Substitutions in a nanobody against an aldehyde-activating protein

Target, the aldehyde-activating protein from Bacteroidota: MNLEKCKCQNLPIDYSNFDSENFVGIDKTNGRFGEVTIRHCKNCNSFWIRYFVEYESFSESGRWFTGIIKENDIKEITPENSVEYIRSLDWYFYGGSYFRTTGKKGHGRVRVDL

Starting nanobody binder, numbered sequentially along the chain: QVQLVESGGGSAQPGGSLRLSCAVSGSTSGIRRMGWFRQAPGKQRELVARIFTAGDVENYADSVKGRFTISRDNGWNTVYLQSNSLKPEDSAVYYCNVLRRDRRLSEEYLYWGQGTQVTVSS

Modelled complex:
Amino acid sequence: MNLEKCKCQNLPIDYSNFDSENFVGIDKTNGRFGEVTIRHCKNCNSFWIRYFVEYESFSESGRWFTGIIKENDIKEITPENSVEYIRSLDWYFYGGSYFRTTGKKGHGRVRVDL
Amino acid sequence: QVQLVESGGGSAQPGGSLRLSCAVSGSTSGIRRMGWFRQAPGKQRELVARIFTAGDVENYADSVKGRFTISRDNGWNTVYLQSNSLKPEDSAVYYCNVLRRDRRLSEEYLYWGQGTQVTVSS
């Protein structure tokens, strides 16, 4: 068993590790219209939920959050429950102009609102 | 890397119609969302309408619902705003924007056009 974490968990996130990105939907909660997708890592076969939101009227408002989603949870994920799903993870990565980073590890509150 | 050119603005009478177009040039791969915003003198720029590429999900400001329709061509090279039942309150500079994901960095970038004036007589 390989106990070493996959390269897909290295920061900054290397887009070449992923061979698909499937659309889950748009989270309209609080009017934020966050985009929810699920990526597949071609190296370790993990699935990654990704939440992206941007507020066009504000500079440097774009932000994303991504973490490993259990394969059995994929069928239950909705745009509207995705923020809570990510919040409940032991950890997730986040970044974007809002946080002025291309990737950091975080936990707890997922800061998607203004 | 992406250039946006709005057209179709001009003058209209109340109750009239205008069709705005926004031509996208440069790299159009990775476009996630296109939208129309407007700004009247002395006011903040506000959302008018936007469309997300995945699922063609549309979002409208309450002030234009039922009167304005956003649409796009099949290749996402042009986004349109059909503006019907125009009111003097709709007078503003209309801007298009495009949200594009750079696939190499997995980061999203927002691009703005230069704007086109819409004037509805009072």

All structures and binding effects here are computed estimates that only experiments could confirm.

1. Q: Does R33K, in CDR1, leave predicted binding unchanged? A: No, it drops sharply. In the parent, here the starting design, the binder's Arg33 forms salt bridges with the target's Glu54 and Glu56 and lies against Glu56. The mutant cannot be placed reliably on the target. Lysine keeps the positive charge, so the site probably needs arginine's longer reach and broad, hydrogen-bonding guanidinium group.

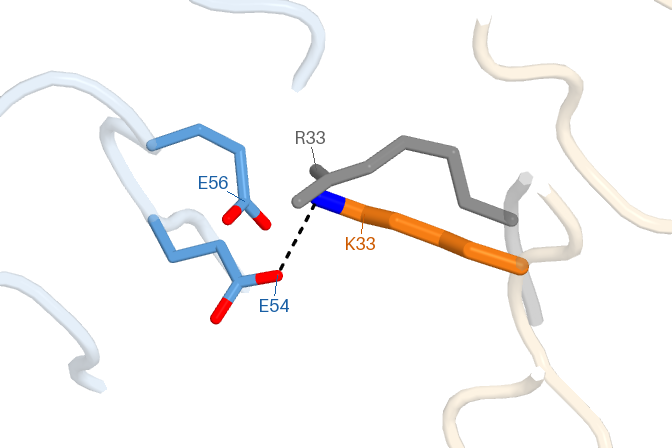
R33K near the target's Glu54 and Glu56, with the old side chain in gray, the new one in orange and target residues in blue. Each close-up shows one of several predicted models, with close polar atoms joined by dashes; the text counts only contacts that most of the models share.

2. Q: What would you expect E107G, in CDR3, to do to binding, if anything? A: It is predicted to weaken it. The binder's Glu107 only grazes the target's Trp64 and Thr102, yet with glycine no dependable binding arrangement emerges. Such light contacts hardly explain the loss, though glycine's flexibility may unsettle the loop.

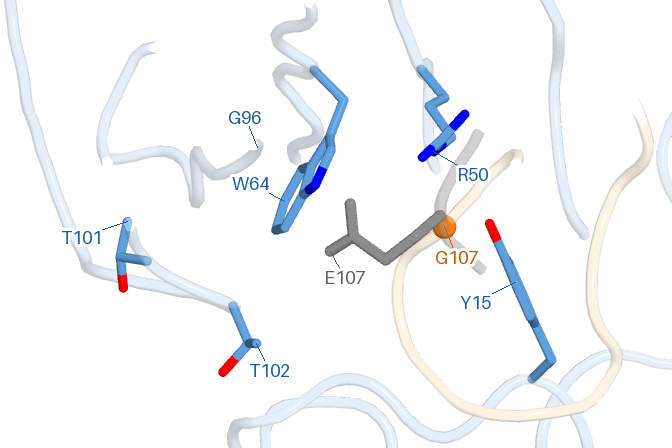
E107G, with target residues including Trp64 and Thr102.

3. Q: True or false: with L110V, in CDR3, the binder is predicted to hold the target less well than the parent does. A: True, modelled binding is weaker. The binder's Leu110 rests against the target's Glu56, while the mutant's position on the target is uncertain. Valine is also hydrophobic, but it is shorter and branches closer to the backbone, so it may not fill the same space.

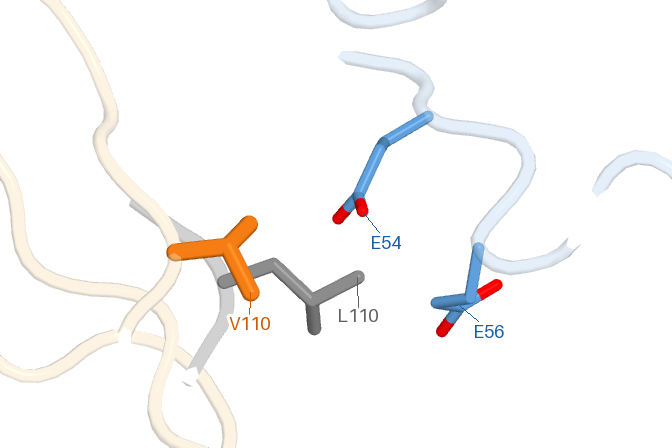
L110V beside the target's Glu54 and Glu56.

4. Q: Is the R32H mutant, altered in CDR1, predicted to bind more strongly or more weakly? A: Much more weakly. The binder's Arg32 makes a salt bridge with the target's Glu35, and the histidine version yields no trustworthy complex. Histidine is shorter and mostly uncharged at neutral pH, which probably makes it a poor partner for this acidic spot.

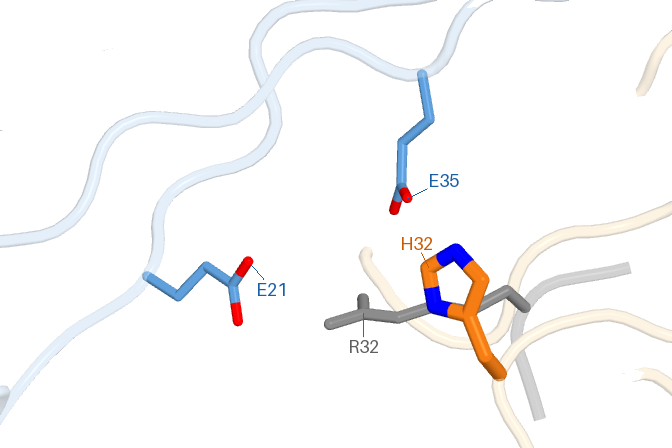
R32H with the target's Glu21 and Glu35.

5. Q: Is L110F, in CDR3, an upgrade? A: No, a predicted downgrade. Leucine's contact with the target's Glu56 gives way to a complex that cannot be modelled with confidence. With both the smaller valine and the larger phenylalanine faring worse, binder position 110 seems to depend on leucine's size and shape more than on hydrophobicity alone.

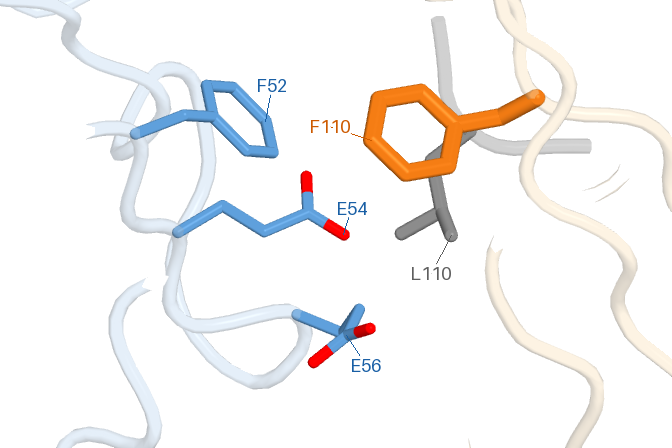
L110F among the target's Phe52, Glu54 and Glu56.

6. Q: Any binding penalty from R103K, in CDR3? A: None is predicted, and no bonus either. Arginine and lysine both just brush the target's Tyr15, and the neighbouring binder residue Arg104 loses its contact with that tyrosine at no evident cost. The swap that was so damaging at position 33 is tolerated here, probably because this side chain has little to do. The parent is kept.

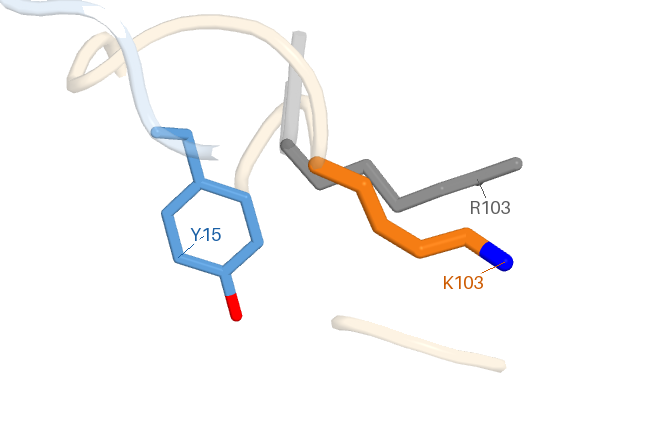
R103K next to the target's Tyr15.

7. Q: Does R101P, in CDR3, leave predicted binding unchanged? A: No, it goes down. The binder's Arg101 has mixed surroundings: it forms salt bridges with the target's Glu21 and Glu35 but sits near the target's positively charged Arg39 and Arg50. With proline there is no reliable placement. Proline offers no polar group and restricts the backbone, and either could be responsible.

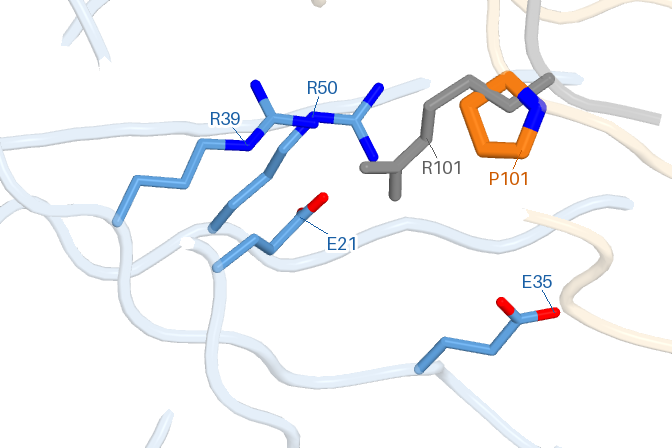
R101P with the target's Glu21, Glu35, Arg39 and Arg50.

8. Q: What would you expect R101Q, at the same CDR3 site, to do to binding? A: It is predicted to strengthen it greatly. Glutamine gives up arginine's salt bridges, but escapes the repulsion from the target's Arg39 and Arg50 and hydrogen-bonds to Arg39 instead. CDR1 adjusts too. The binder's Arg33 trades its salt bridge with the target's Glu54 for one with Glu35, plus a hydrogen bond to the Glu54 backbone, while the binder's Arg32 loses Glu35 and comes near the target's Arg39. The binder's Arg104 also leaves the target's Tyr15. Since proline removed the charge too and did worse, the gain probably needs a neutral residue that can hydrogen-bond without distorting the loop. This mutant becomes the parent.

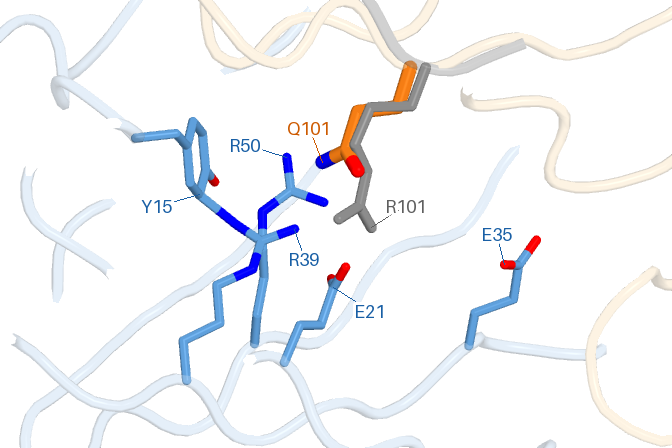
R101Q with the target's Tyr15, Glu21, Glu35, Arg39 and Arg50.

9. Q: True or false: with N97M, at the start of CDR3, the binder is predicted to hold the target less well than the parent does. A: False, modelled binding improves. The binder's Asn97 scarcely reaches the target's Glu56, whereas the longer, flexible methionine settles against it. Glutamate has a nonpolar stem beneath its charged tip, which may be why a hydrophobic neighbour suits it. The binder's Arg32 also regains its salt bridge with the target's Glu35. The parent now carries R101Q+N97M.

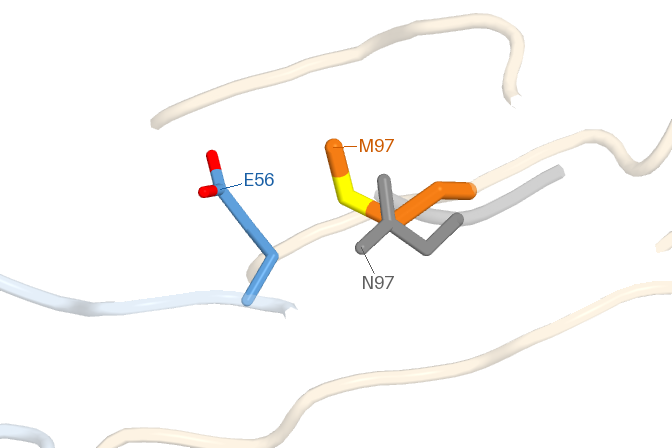
N97M beside the target's Glu56.

10. Q: Is the F52I mutant, altered in CDR2, predicted to bind more strongly or more weakly? A: More weakly. The binder's Phe52 lies against the target's Ile26, Phe33 and Glu35, and isoleucine touches the same residues. The contacts alone therefore do not explain the loss. A broad aromatic ring may simply cover this largely hydrophobic patch better than a smaller, branched side chain.

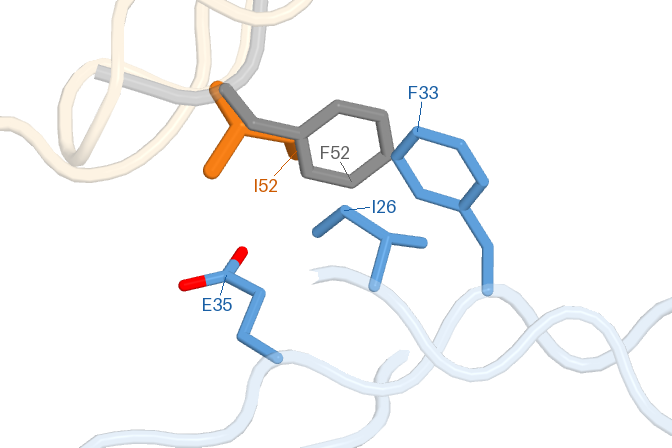
F52I against the target's Ile26, Phe33 and Glu35.

11. Q: Is R50Y, in CDR2, an upgrade? A: No, a large predicted downgrade. The binder's Arg50 leans on the target's Phe33 while forming a salt bridge with the target's Glu56. The tyrosine mutant finds no convincing position. Its ring could in principle meet Phe33, but it has no positive charge for Glu56, so the site seems to need arginine's combination of a flat surface and a charge.

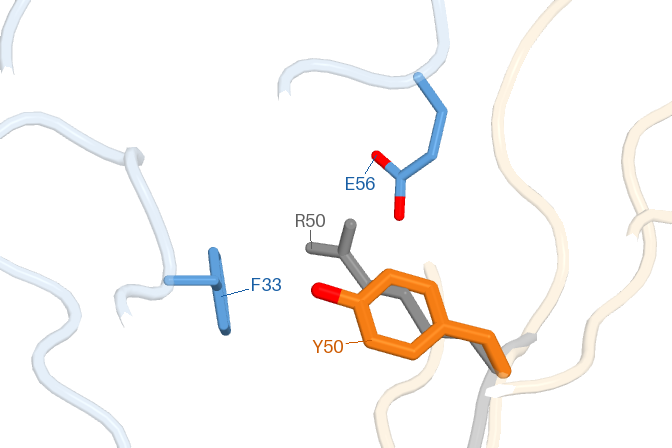
R50Y, with the mutant laid onto the parent's pose, near the target's Phe33 and Glu56.

12. Q: Any binding penalty from A54P, in CDR2? A: None in the prediction, and no gain either. Alanine and proline both sit against the target's Phe23, suggesting that either compact, nonpolar residue will serve. The binder's Arg32 is no longer close to the like charge of the target's Arg39, but this brings no net benefit. The parent keeps alanine.

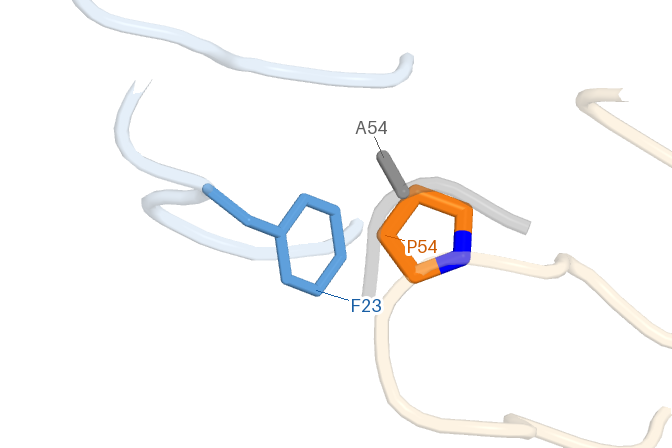
A54P beside the target's Phe23.

13. Q: Does M97G, at the start of CDR3, leave predicted binding unchanged? A: No, it falls steeply. The binder's Met97 rests on the target's Glu56, whereas glycine makes no lasting contact. Elsewhere, the binder's Arg50, Phe52 and Glu107 lose their contacts with the target's Phe33, Glu35 and Thr102, respectively. New contacts, from the binder's Arg33 to the target's Phe52 and from the binder's Leu47 backbone to the target's Ser57, do not compensate. The order of methionine, then asparagine, then glycine suggests that filling the space beside Glu56 helps seat the whole binder.

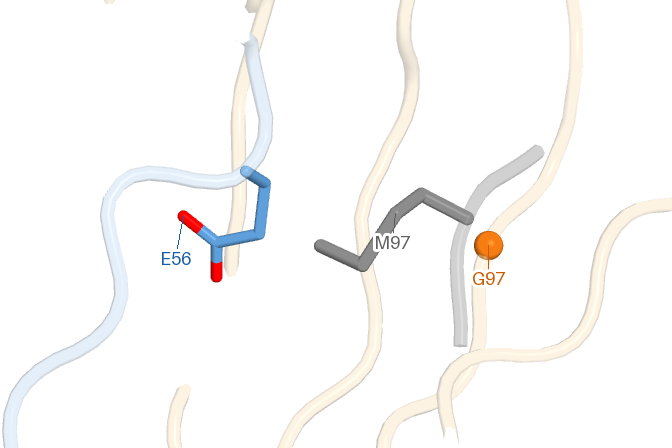
M97G next to the target's Glu56.

14. Q: What would you expect L110Y, in CDR3, to do to binding? A: It is predicted to weaken it greatly. Tyrosine keeps leucine's contact with the target's Glu56, and also touches and hydrogen-bonds to the target's Glu54. However, the binder's Arg32 loses its salt bridge with the target's Glu35, and the binder's Arg50 comes away from the target's Phe33. The bulky ring may gain local contacts at the expense of the overall fit. As with valine and phenylalanine, leucine's shape appears to suit the site better.

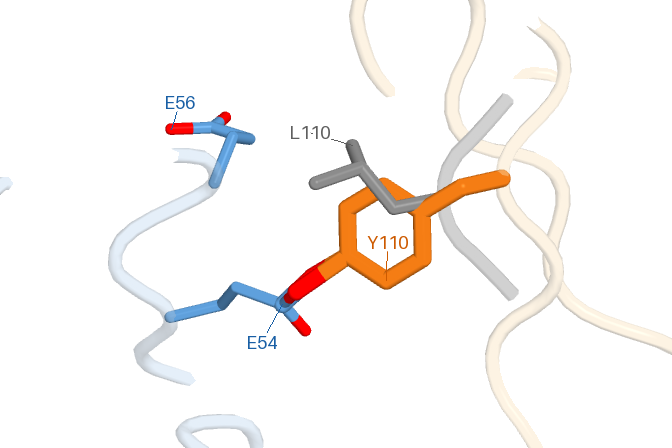
L110Y with the target's Glu54 and Glu56.

15. Q: True or false: with N59F, in CDR2, the binder is predicted to hold the target less well than the parent does. A: True, and by a wide margin. The binder's Asn59 touches the target's Phe33, and phenylalanine extends that contact to the target's Ile26 and Lys28. The only contact lost is between the binder's Glu107 and the target's Thr102. These changes do not readily explain so large a drop, although the ring may crowd the site.

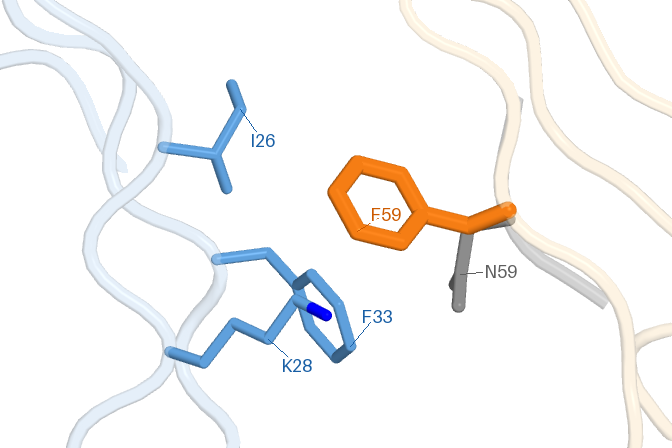
N59F among the target's Ile26, Lys28 and Phe33.

16. Q: Is the R103F mutant, altered in CDR3, predicted to bind more strongly or more weakly? A: Neither, predicted binding stays about the same. In this parent the binder's Arg103 lies against the target's Tyr15, while phenylalanine only skims Tyr15 and Glu21. The binder's Glu107 again leaves the target's Thr102, so that contact seems dispensable. With lysine and phenylalanine both tolerated, position 103 probably contributes little. The parent stays.

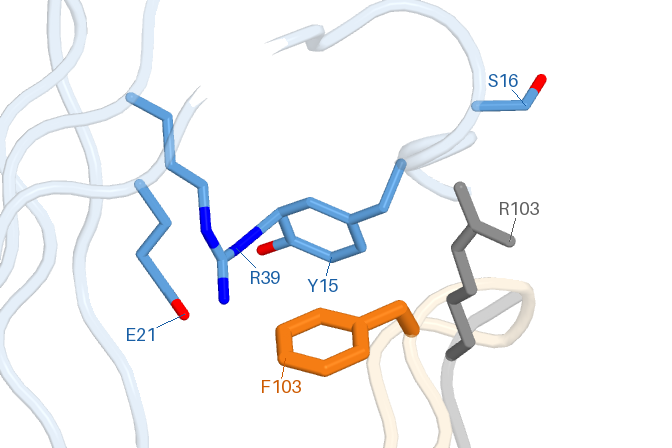
R103F with the target's Tyr15, Ser16, Glu21 and Arg39.

17. Q: Is R32P, in CDR1, an upgrade? A: No, a severe predicted downgrade. The binder's Arg32 now forms salt bridges with the target's Glu21 and Glu35, despite the nearby positive charges of the target's Arg39 and Arg50. Proline makes only faint contact with Glu35. The binder's Arg33 and Gln101 gain contacts with the target's Glu56 and Phe52, respectively, and the binder's Ser106 replaces Glu107 against the target's Thr102, without rescuing the mutant. Together with histidine, this suggests a need for a long, positive side chain, though proline may also strain the loop.

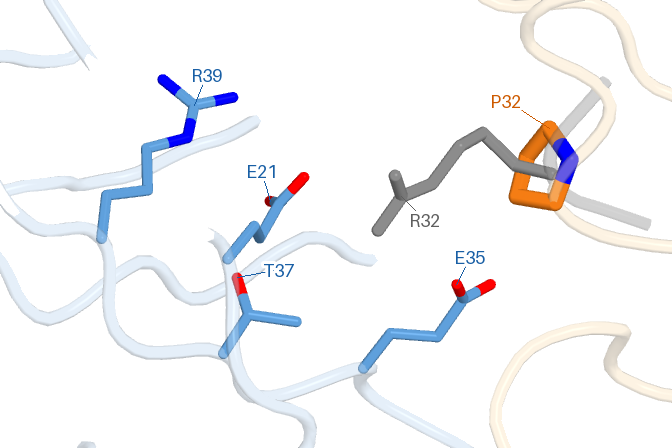
R32P with the target's Glu21, Glu35, Thr37 and Arg39.

18. Q: Any binding penalty from G55D, in CDR2? A: None is predicted, nor any bonus. The binder's Gly55 hardly meets the target's Phe23, and aspartate makes fuller contact. Meanwhile, the binder's Arg32 loses its salt bridge with the target's Glu35, and the binder's Glu107 leaves the target's Thr102. The gain and losses may cancel, and that particular salt bridge is probably not the whole of Arg32's value. The parent is retained.

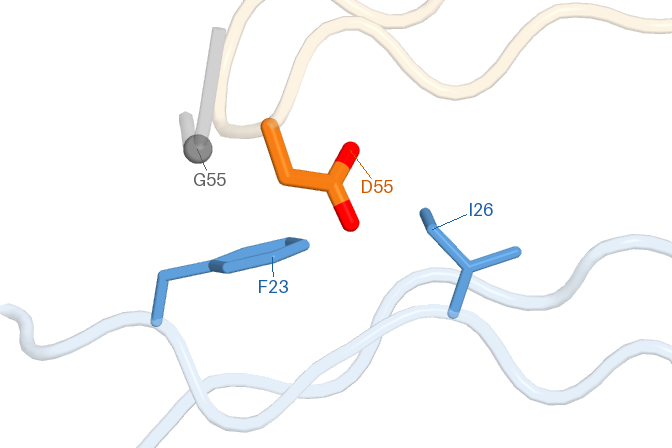
G55D near the target's Phe23 and Ile26.

19. Q: Does T53S, in CDR2, leave predicted binding unchanged? A: No, it goes down. Neither threonine nor serine keeps up any contact with the target, so the contacts offer no explanation. Threonine's extra methyl group may help shape the loop that presents the binder's Phe52 and Ala54.

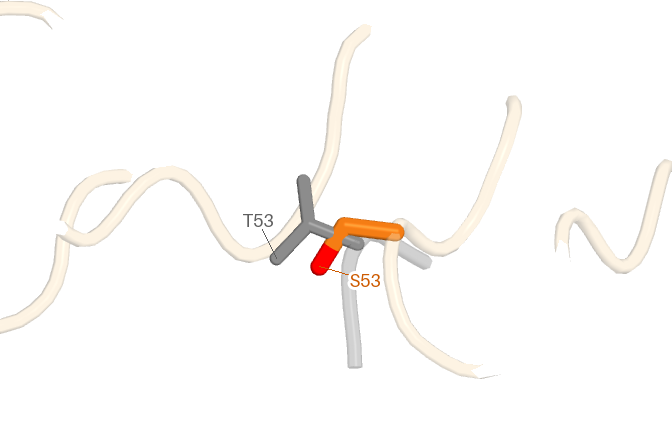
T53S, with no target residue close enough to be drawn.

The best design overall is R101Q+N97M, predicted to bind far better than the starting nanobody, with a confidently modelled interface: QVQLVESGGGSAQPGGSLRLSCAVSGSTSGIRRMGWFRQAPGKQRELVARIFTAGDVENYADSVKGRFTISRDNGWNTVYLQSNSLKPEDSAVYYCMVLRQDRRLSEEYLYWGQGTQVTVSS

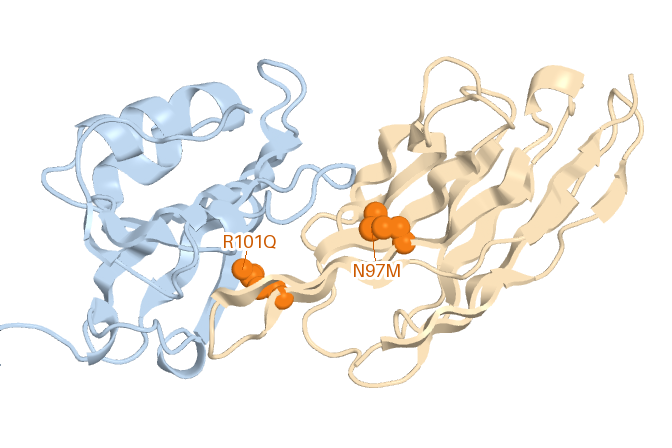
The whole final complex, with the target in pale blue, the binder in pale orange and the side chains that differ from the start as orange spheres.

Against this target, the predictions favor a binder that surrounds the target's Glu56 with both charge and nonpolar surface. The binder's Arg33 and Arg50 supply the salt bridges, while Met97 and Leu110 supply medium-sized hydrophobic side chains, joined by the untested framework residues Phe37 and Trp112. The binder's Arg32 and Arg33 also serve the target's Glu35, with Arg32 reaching Glu21 as well. At binder position 101, near the target's Arg39 and Arg50, neutral, polar glutamine is favored over arginine or proline, although its hydrogen bond to Arg39 is not a steady feature of the final model.

On the target's Ile26 and Phe33 patch, the predictions favor an aromatic ring at binder position 52 and the modest asparagine at 59. Binder positions 54, 55 and 103 tolerate the substitutions tried but gain nothing from them. The changes to avoid are replacing the arginines at 32, 33 and 50, shrinking Met97 or Phe52, resizing Leu110 in either direction and putting a bulky ring at 59. Thr53 and Glu107 are also best kept despite making little or no contact, and added contacts alone are no guide to stronger predicted binding.